# Tuning an antibody Fv against an XRE-family helix-turn-helix domain

The surface this Fv covers is a patch of helices and connecting loops, mixing basic side chains with polar and hydrophobic ones. It belongs to a Bacillales transcriptional regulator with an XRE-family HTH domain. All structures and binding outcomes here are computed predictions, not assay measurements.

Target: MKAEEFGKYLRELRKKNNMTLRQLSLYSNVSHPYLSQLENGKKAIPSANVLKKISKGLKVSHELLMQKAGYIDTDTETEKRFNELINDPQTDLMFKDWDKMNEEQREEALQMLKFILYKGENDS

Starting Fv: VH: QVQLQQSGPEDVKPGASVKISCKASGYSFTTEPFEMNWVKQSPGKGLEWLAHINSDGDAEYNPSLKSRATLTVDKSSSTVYLELRSLTSEDSSVYYCARLGIHDDDGGFTYWGQGTTVTVSS VL: DIVMTQTPSSLPVSLGDQASISCRSSQSVVDSDGDNYLEWYLQKPGQSPKLLIYKASNRFSGVPDRFSGSGSGTDFTLKISRVEAEDLGIYYCFQGLEYPETFGAGTKLELK

Computed backbone of the complex, before any changes:
């Protein structure tokens, strides 16, 4: 999803919740200048950690925002189980340093999570 | 009727630390989100925003503090604390806590504490 | 940092005068909703600051209608249509858009 489309989606979701930018900033602990520029499409797609903060502030699932931002695909049962795993509080630590990872490290982390999920299914 | 009550004046030596409290009444930190801000007023220099802390204990600091400050929150007592370390005479000021609105309030600092005077003298 | 420039630094008046205070920001204080995150505060002697105006033009609850705010983007004005004794003190503009949030240097409204 392009940054402009994500920004519009985010603004519509915030407006649906009857929240001002200052209120969203309050509930998410994300600066409201950043939120404003993000909604206007002037910022790149947020990191996973920032999306988690925003989702907490909007009281929507972290998975929904990751999905809309293009980080995950929920079309398969494997991806649904993967998404349940990344929304589990015990996996939050794995995504804590997402912003510090390069693209190769991020791909490796996602592959490790997918591998663990597939091994769990074949545990018989 | 939200009210903010700050701790009393502090007379300290250079290099010391001070911990200022700001207690909210008419509002519970356990039931409502909040953002508590700290504002410094030096003699003759006006107002300077220092920092804020939210109900989750997440804080943002003015770089001018140079990592000498720590904000903490005690939800059970509805109290926020500002600790300032390595004090110099330039830290002699009045320090205010100020609350940002939370529900239908999209204005700024709607409630202010009475101020805490910190005097740093040799 | 967004620098807030207030003029004048001191504004001597007679009671009943109109007063006008200017605030200019070094960059836009408009958010994605088109709101100006510009506030005006009054600090009377010996008191904490009090909110007068938010979002450039909205009077806070209990503020008399002789106070009005105007402007957008980077140029803002606070007007007092008929100054009363209780209006004397120091007026500060403030931007709440970007961290660090910043105040103007203040305008002292005082009797001639």
């Amino acid at each position: 999803m392009k940054a402009e489309e994500f920004g519009k989606y985010l603004r519509e979701l915030r407006k649906k919740n009857n929240m001002t930018l200052r209120q969203l900033s309050l509930y998410s602990n994300v600066s409201h200048p950043y939120l404003s520029q993000l909604e206007n499409g002037k910022k790149a797609i947020p990191s996973a950690n920032v999306l988690k903060k925003i989702s907490k502030g909007l009281k929507v699932s972290h998975e929904l925002l990751m999905q809309k931002a293009g980080y995950i695909d929920t079309d398969t049962e494997t991806e649904k189980r993967f998404n349940e795993l990344i929304n589990d509080p015990q996996t939050d630590l794995m995504f804590k340093d997402w912003d510090k990872m390069n693209e190769e490290q991020r791909e490796e982390a996602l592959q490790m999570l997918k591998f663990i999920l597939y091994k769990g299914e074949n545990d018989s | 009727q939200v009210q903010l009550q700050q701790s009393g004046p502090e007379d300290v030596k250079p290099g010391a630390s001070v911990k200022i409290s700001c207690k909210a009444s008419g509002y519970s930190f356990t039931t409502e989100p909040f953002e508590m801000n700290w504002v410094k007023q030096s003699p003759g220099k006006g107002l300077e925003w220092l920092a804020h802390i939210n109900s989750d204990g997440d804080a943002e600091y003015n770089p001018s503090l140079k990592s000498r400050a720590t904000l903490t929150v005690d939800k059970s007592s509805s109290t926020v604390y500002l600790e300032l370390r390595s004090l110099t005479s330039e830290d002699s000021s009045v320090y205010y806590c100020a609350r940002l609105g939370i529900h239908d309030d999209d204005g700024g600092f709607t409630y202010w504490g009475q101020g805490t005077t910190v005097t740093v003298s040799s | 940092d967004i620098v807030m420039t207030q003029t004048p630094s001191s504004l001597p008046v007679s009671l009943g005068d109109q007063a006008s205070i200017s605030c200019r920001s070094s960059q836009s204080v408009v958010d994605s909703d088109g709101d100006n995150y510009l506030e005006w505060y009054l600090q009377k002697p010996g008191q904490s600051p009090k909110l007068l105006i938010y979002k450039a033009s909205n009077r806070f609850s209990g503020v008399p209608d002789r106070f009005s705010g105007s402007g957008s983007g980077t140029d803002f004005t606070l007007k007092i249509s008929r100054v009363e004794a209780e209006d004397l003190g120091i007026y500060y503009c403030f931007q709440g858009l970007e961290y660090p949030e910043t105040f103007g240097a203040g305008t002292k409204l005082e009797l001639k």

Numbering is sequential along each chain. Binder residues carry VH or VL, and unprefixed residues are the target's. Each variant is made from and compared with the reference, the best design so far. Initially that is the starting Fv, with CDR-H2 against N29, CDR-H3 around R22, and CDR-L1 reaching R11, R14 and K15.

## Around N29 and R22

With VH E35->W + VL E101->Y, the binder is predicted to bind more avidly. In CDR-H1, the glutamate only grazes L26, whereas tryptophan lies against L26, N29, V30 and S31 and hydrogen-bonds to the S25 backbone. In CDR-L3, tyrosine reaches P33 from a previously idle position. Aromatic rings plausibly suit these uncharged patches better than carboxylates, which are costly to bury. Both substitutions enter the reference.

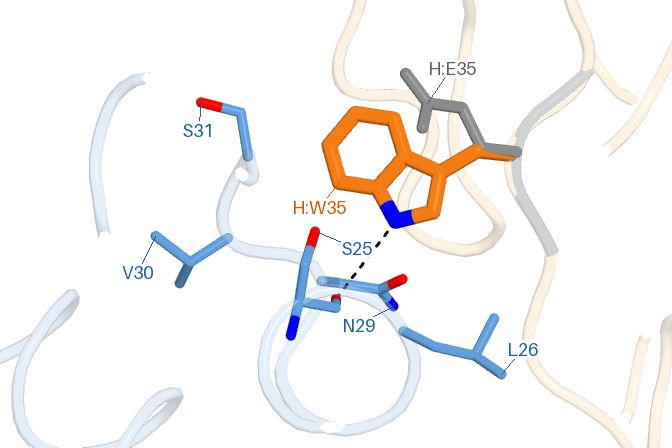
VH E35->W beside S25, L26 and N29 to S31, with the old side chain overlaid in gray, the new one orange and target residues blue. Each close-up shows one of several predicted models, with close polar atoms joined by dashes; only those that persist from model to model count as bonds in the text.

There is reason to expect that VH D56->G + VH D105->N leaves binding about the same. Glycine gives up CDR-H2's hydrogen bond from this position to N29 and a salt bridge to K53, while the CDR-H3 change loses only glancing contact with T20 and Q23. VH D56 looks dispensable, perhaps because VH D58 also pairs with K53. The reference stays.

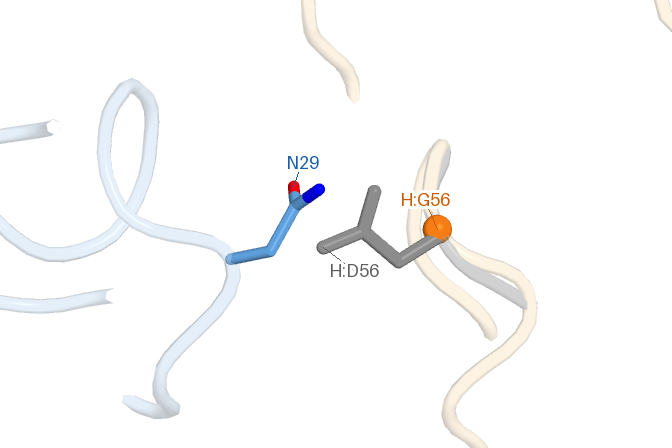
VH D56->G near N29, with the old binder laid onto the new pose.

With VH L100->V + VH G107->R + VH G108->S introduced, predicted affinity falls, and the variant is dropped. All three sit in CDR-H3 near R22. Serine gains a hydrogen bond to it, but the shorter valine loses leucine's packing, and arginine adds positive charge without a firm contact. Replacing two glycines may also restrict the loop.

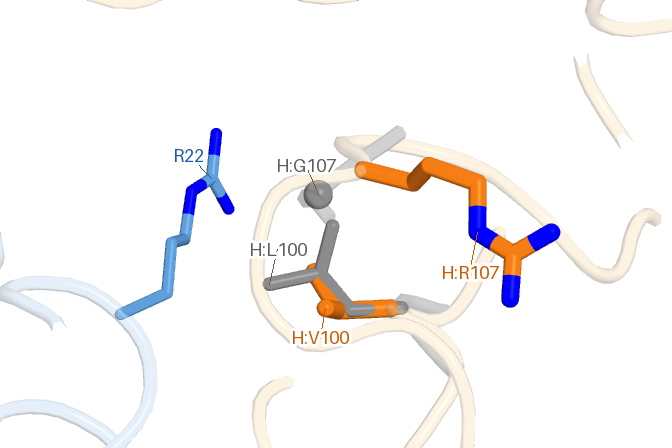
VH G107->R and VH L100->V around R22.

With VH F34->I + VH I102->S, the Fv is expected to bind less avidly, so neither is kept. The CDR-H1 position skims L26 and N29 before and after, while serine in CDR-H3 loses a faint touch on L26 and Y27. These contacts explain little; the original side chains might help hold the loops in shape.

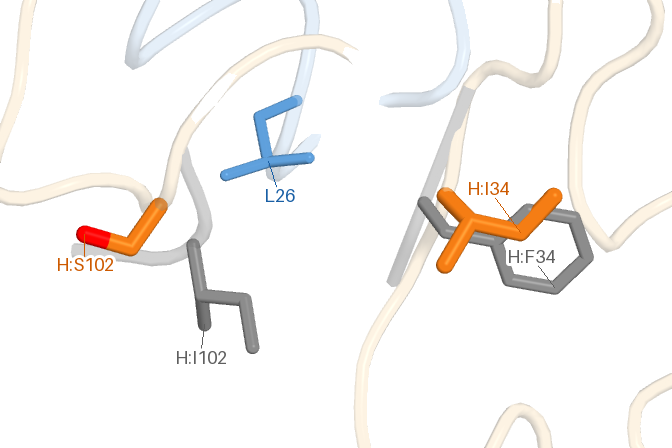
VH F34->I and VH I102->S near L26.

## CDR-H2 and the VL loops

VH D56->E + VL Y99->P is expected to make binding much weaker, and is discarded. Glutamate still rests on N29 but loses the hydrogen bond and the K53 salt bridge. Proline in CDR-L3 keeps P33 and lets go of S31, while VL E98 gains a hydrogen bond to Q37. Since glycine is tolerated at VH 56, proline's backbone constraint or the lost S31 contact is the likelier problem.

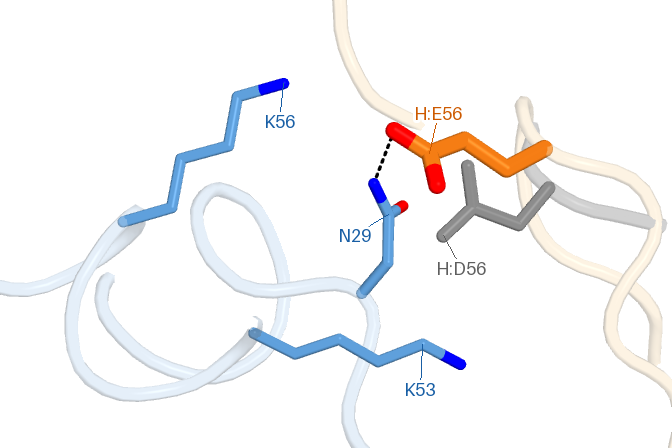
VH D56->E with N29, K53 and K56.

With VH D58->E + VH H103->W, modelled affinity holds roughly steady. The longer acid preserves the salt bridge to K53. Tryptophan brushes Q23, L26 and Y27, where histidine has no lasting contact, but a large ring presumably earns little without settling against the surface. The reference is unchanged.

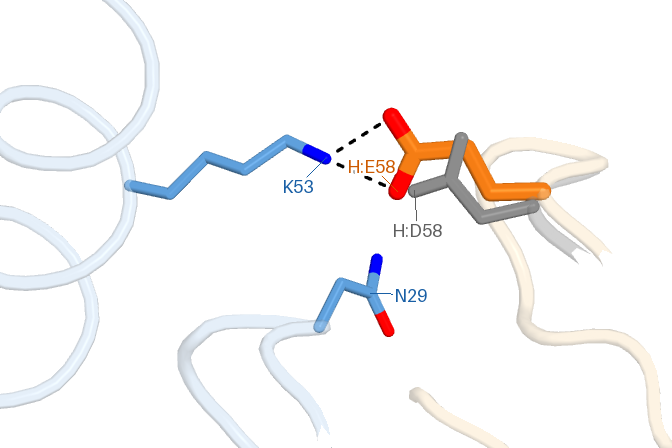
VH D58->E with N29 and K53.

With VH G108->S + VL S32->H, the Fv is predicted to bind much as before. The new serine again hydrogen-bonds to R22. In CDR-L1, histidine keeps the bonds to R11 and E39, trades a backbone bond to S36 for a bond to N40, and packs more broadly, reaching L21. The cost of stripping water from these polar groups may cancel the added contacts. Neither substitution is retained.

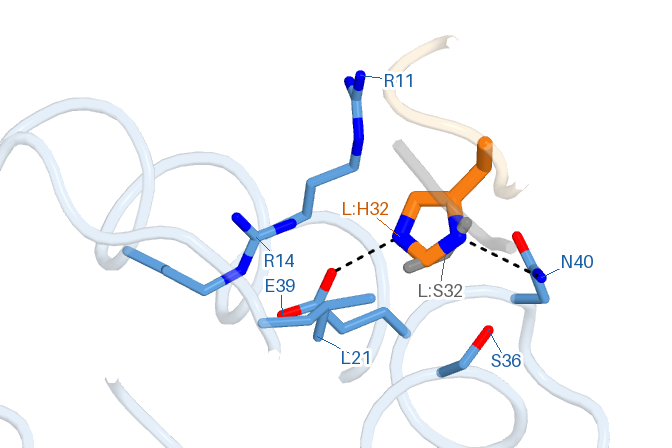
VL S32->H among R11, R14, L21, S36, E39 and N40.

There is reason to expect much weaker binding from VH D56->Y + VH D58->N + VL L97->Y, which is set aside. Both CDR-H2 positions disengage, so neither pairs with K53, and VH N54 slips off N29. VL 97 remains marginal. A reasonable reading is that CDR-H2 can spare one acid but not both, although either tyrosine's bulk could contribute.

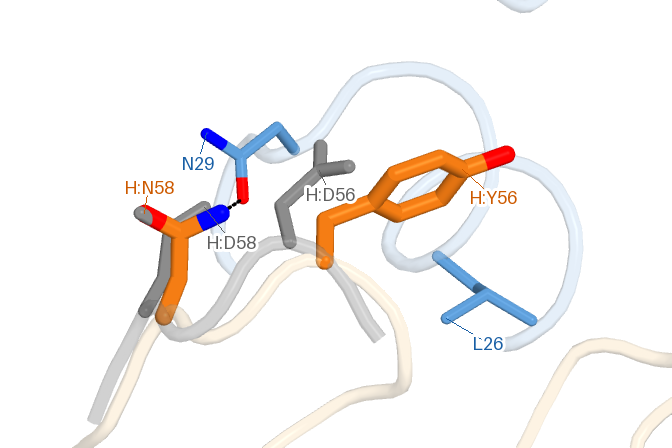
VH D56->Y and VH D58->N near L26 and N29, with the old binder overlaid on the new pose.

## The CDR3 loops at R22 and P33

With VH D105->P + VL G96->S introduced, computed affinity rises. Where aspartate hardly meets the target, proline nestles against R22, Q23 and L26, and may also stiffen CDR-H3. Serine turns a passing contact with R22 into a hydrogen bond. Either compact side chain could account for the gain, and the pair becomes part of the reference.

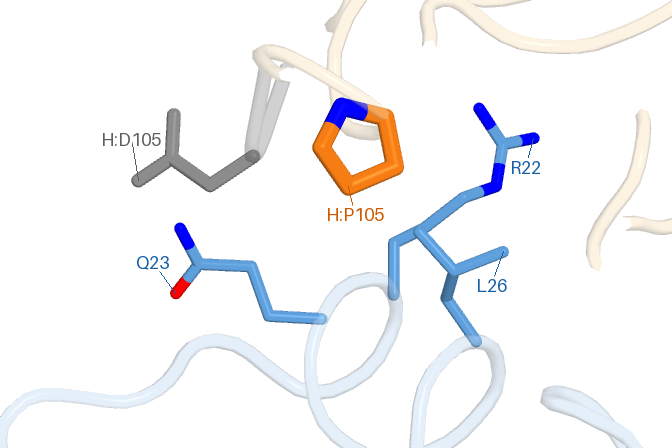
VH D105->P beside R22, Q23 and L26, with the old binder overlaid on the new pose.

With VL Y99->H + VL Y101->M, the binder is predicted to bind far less avidly. Both tyrosines lean on P33, and VL Y99 also covers S31; their replacements only graze P33 and H32, respectively. VL S32 also leaves S36. New hydrogen bonds elsewhere, to S31 and R14, apparently cannot make up for uncovering P33. The reference keeps its tyrosines.

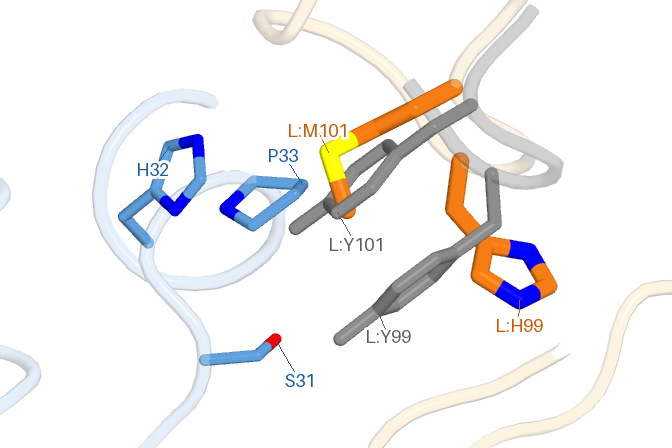
VL Y99->H and VL Y101->M with S31, H32 and P33.

VH L100->R + VL L97->G is expected to strengthen binding, and gives the next reference. The contacts do not readily explain this: arginine packs against R22 as leucine does, but brings like charges together, and the VL E39 salt bridge to R22 disappears. Glycine makes little contact, yet might let the VL loops settle, since VL D31 gains a hydrogen bond to H32 and VL S96 a backbone bond to R22.

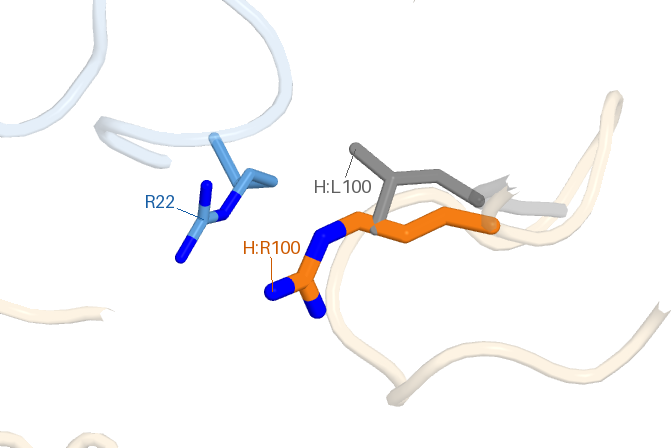
VH L100->R next to R22.

## Around H32 and T20

With VL D31->E + VL S96->R, predicted affinity falls sharply, and the reference stands. The original aspartate touches L21 and bonds to H32, while the serine bonds to R22. The variant cannot be placed reliably on the target, so its contacts are unknown. Longer side chains may crowd this area, particularly another arginine near R22.

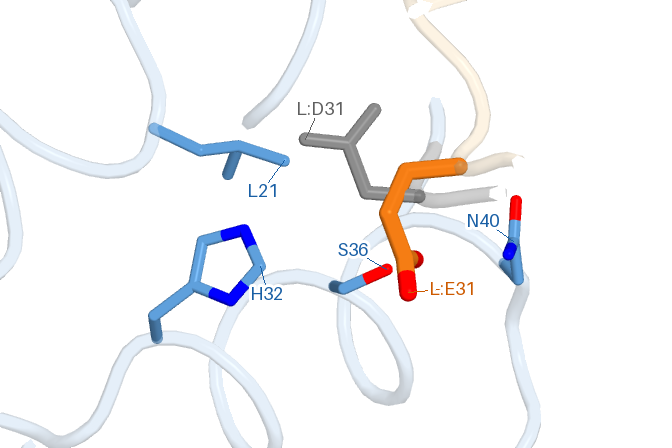
VL D31->E near L21, H32, S36 and N40, with the variant laid onto the reference pose.

With VL G97->D + VL Y99->R, the Fv is expected to hold the target less avidly, and the pair is not carried forward. Aspartate only skirts H32, P33 and S36, adding a charge with no salt-bridge partner on the target. Arginine retains tyrosine's contact with P33 but not with S31. Losing S31 or glycine's flexibility could be responsible.

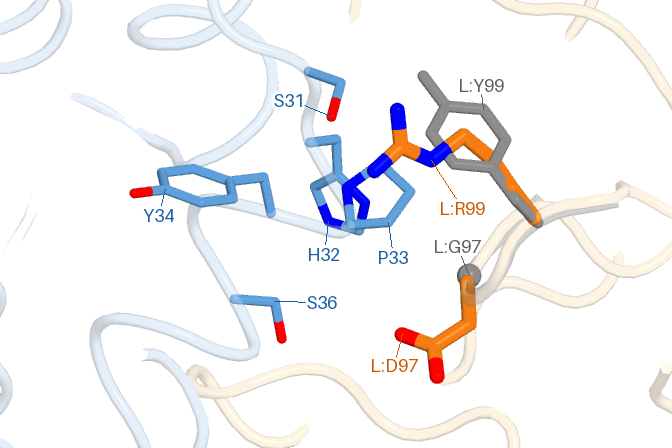
VL Y99->R and VL G97->D beside S31 to Y34 and S36.

There is reason to expect that VH D106->T + VL D31->N makes binding neither appreciably stronger nor weaker. Threonine keeps the hydrogen bond to T20 with less packing, and asparagine stays against L21 while losing the bond to H32. Neither negative charge seems essential, nor does that H32 bond. The reference remains in place.

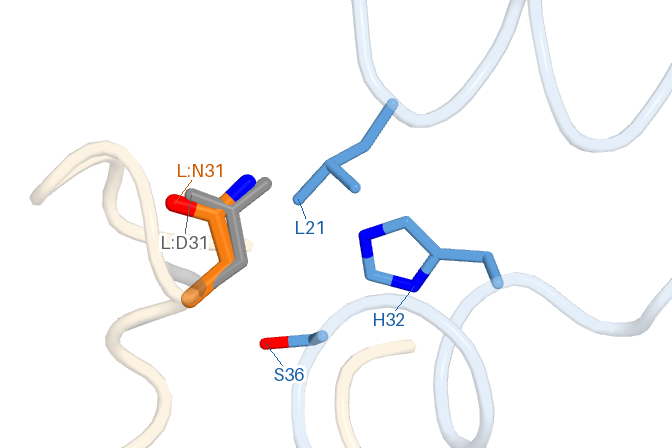
VL D31->N with L21, H32 and S36.

With VH D106->N + VL S96->Y + VL Y99->V introduced, modelled affinity drops, and none is kept. Asparagine preserves the T20 contacts, which points toward the VL substitutions. Tyrosine lies against R22 and H32 and makes a backbone bond to H32, but sacrifices serine's bonds to R22. Valine loses S31 and scarcely reaches P33.

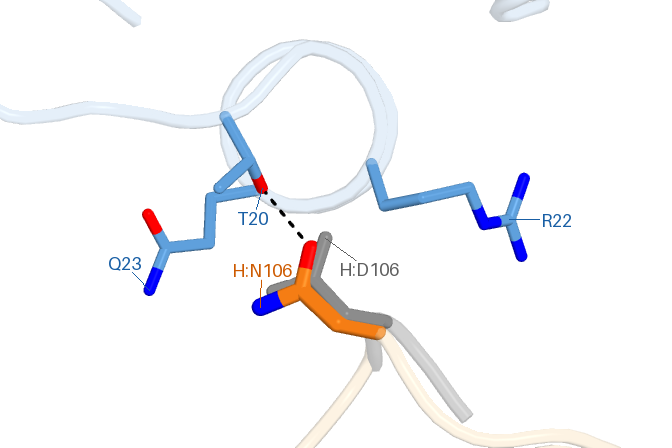
VH D106->N with T20, R22 and Q23.

With VH D106->R + VL Y37->A + VL Y99->E, the binder is predicted to bind more avidly, and all three are kept. Arginine rests on T20 without aspartate's hydrogen bond, and alanine in CDR-L1 gives up most of the packing on R22 and H32. Glutamate holds onto P33 and hydrogen-bonds to S31, whose hydroxyl suits a carboxylate. VL D33 loses its K15 salt bridge but bonds to the L21 backbone, and the VL S96 backbone bond moves from R22 to H32. The S31 bond and this resettling may outweigh the losses, though no substitution is isolated.

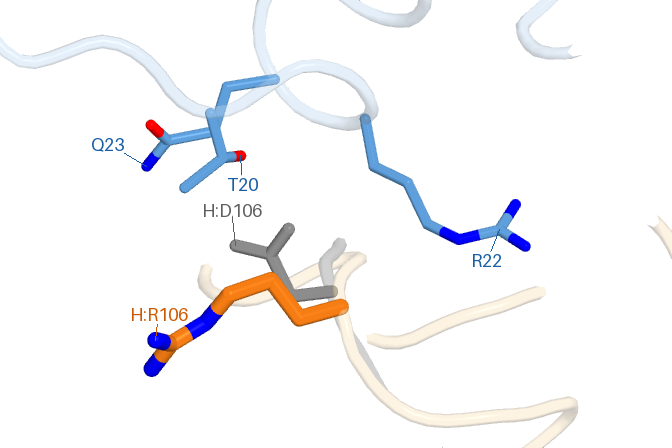
VH D106->R with T20, R22 and Q23.

## The whole interface

That variant is the best overall, and is predicted to bind far better than the starting Fv, with a confidently modelled interface. It carries VH E35->W + VH L100->R + VH D105->P + VH D106->R + VL Y37->A + VL G96->S + VL L97->G + VL Y99->E + VL E101->Y.

Final Fv: VH: QVQLQQSGPEDVKPGASVKISCKASGYSFTTEPFWMNWVKQSPGKGLEWLAHINSDGDAEYNPSLKSRATLTVDKSSSTVYLELRSLTSEDSSVYYCARRGIHDPRGGFTYWGQGTTVTVSS VL: DIVMTQTPSSLPVSLGDQASISCRSSQSVVDSDGDNALEWYLQKPGQSPKLLIYKASNRFSGVPDRFSGSGSGTDFTLKISRVEAEDLGIYYCFQSGEEPYTFGAGTKLELK

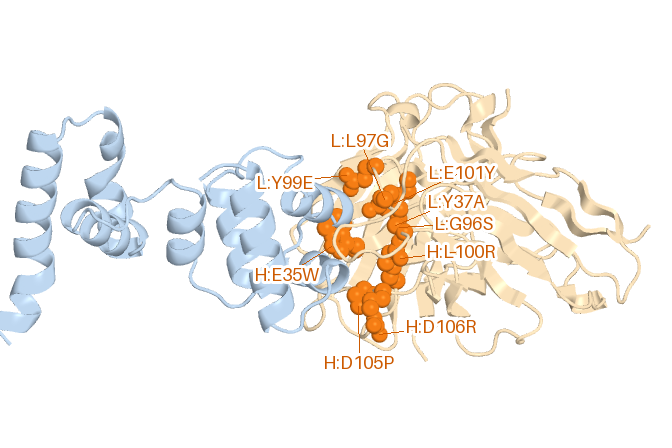
The final complex, with the target pale blue, the binder pale orange and side chains that differ from the start as orange spheres.

Because substitutions arrive in groups, their individual roles are inferences. The predictions favor rings against the uncharged patches: tryptophan at VH 35 over L26 and N29 to S31, proline at VH 105 beside Q23 and L26, and tyrosine at VL 101 on P33. Around these they favor a small hydrogen-bonding residue at VL 96 for R22, a side chain at VL 99 that reaches both S31 and P33, and at least one CDR-H2 acid facing K53, with either aspartate or glutamate serving at VH 58. VH 106 and VL 32 appear more permissive.

The predictions disfavor combinations that remove both of those CDR-H2 acids, put bulk at VL 96, or pull CDR-L3 away from S31 and P33. Extra contacts alone do not ensure a predicted gain, so preserving these central ones comes first.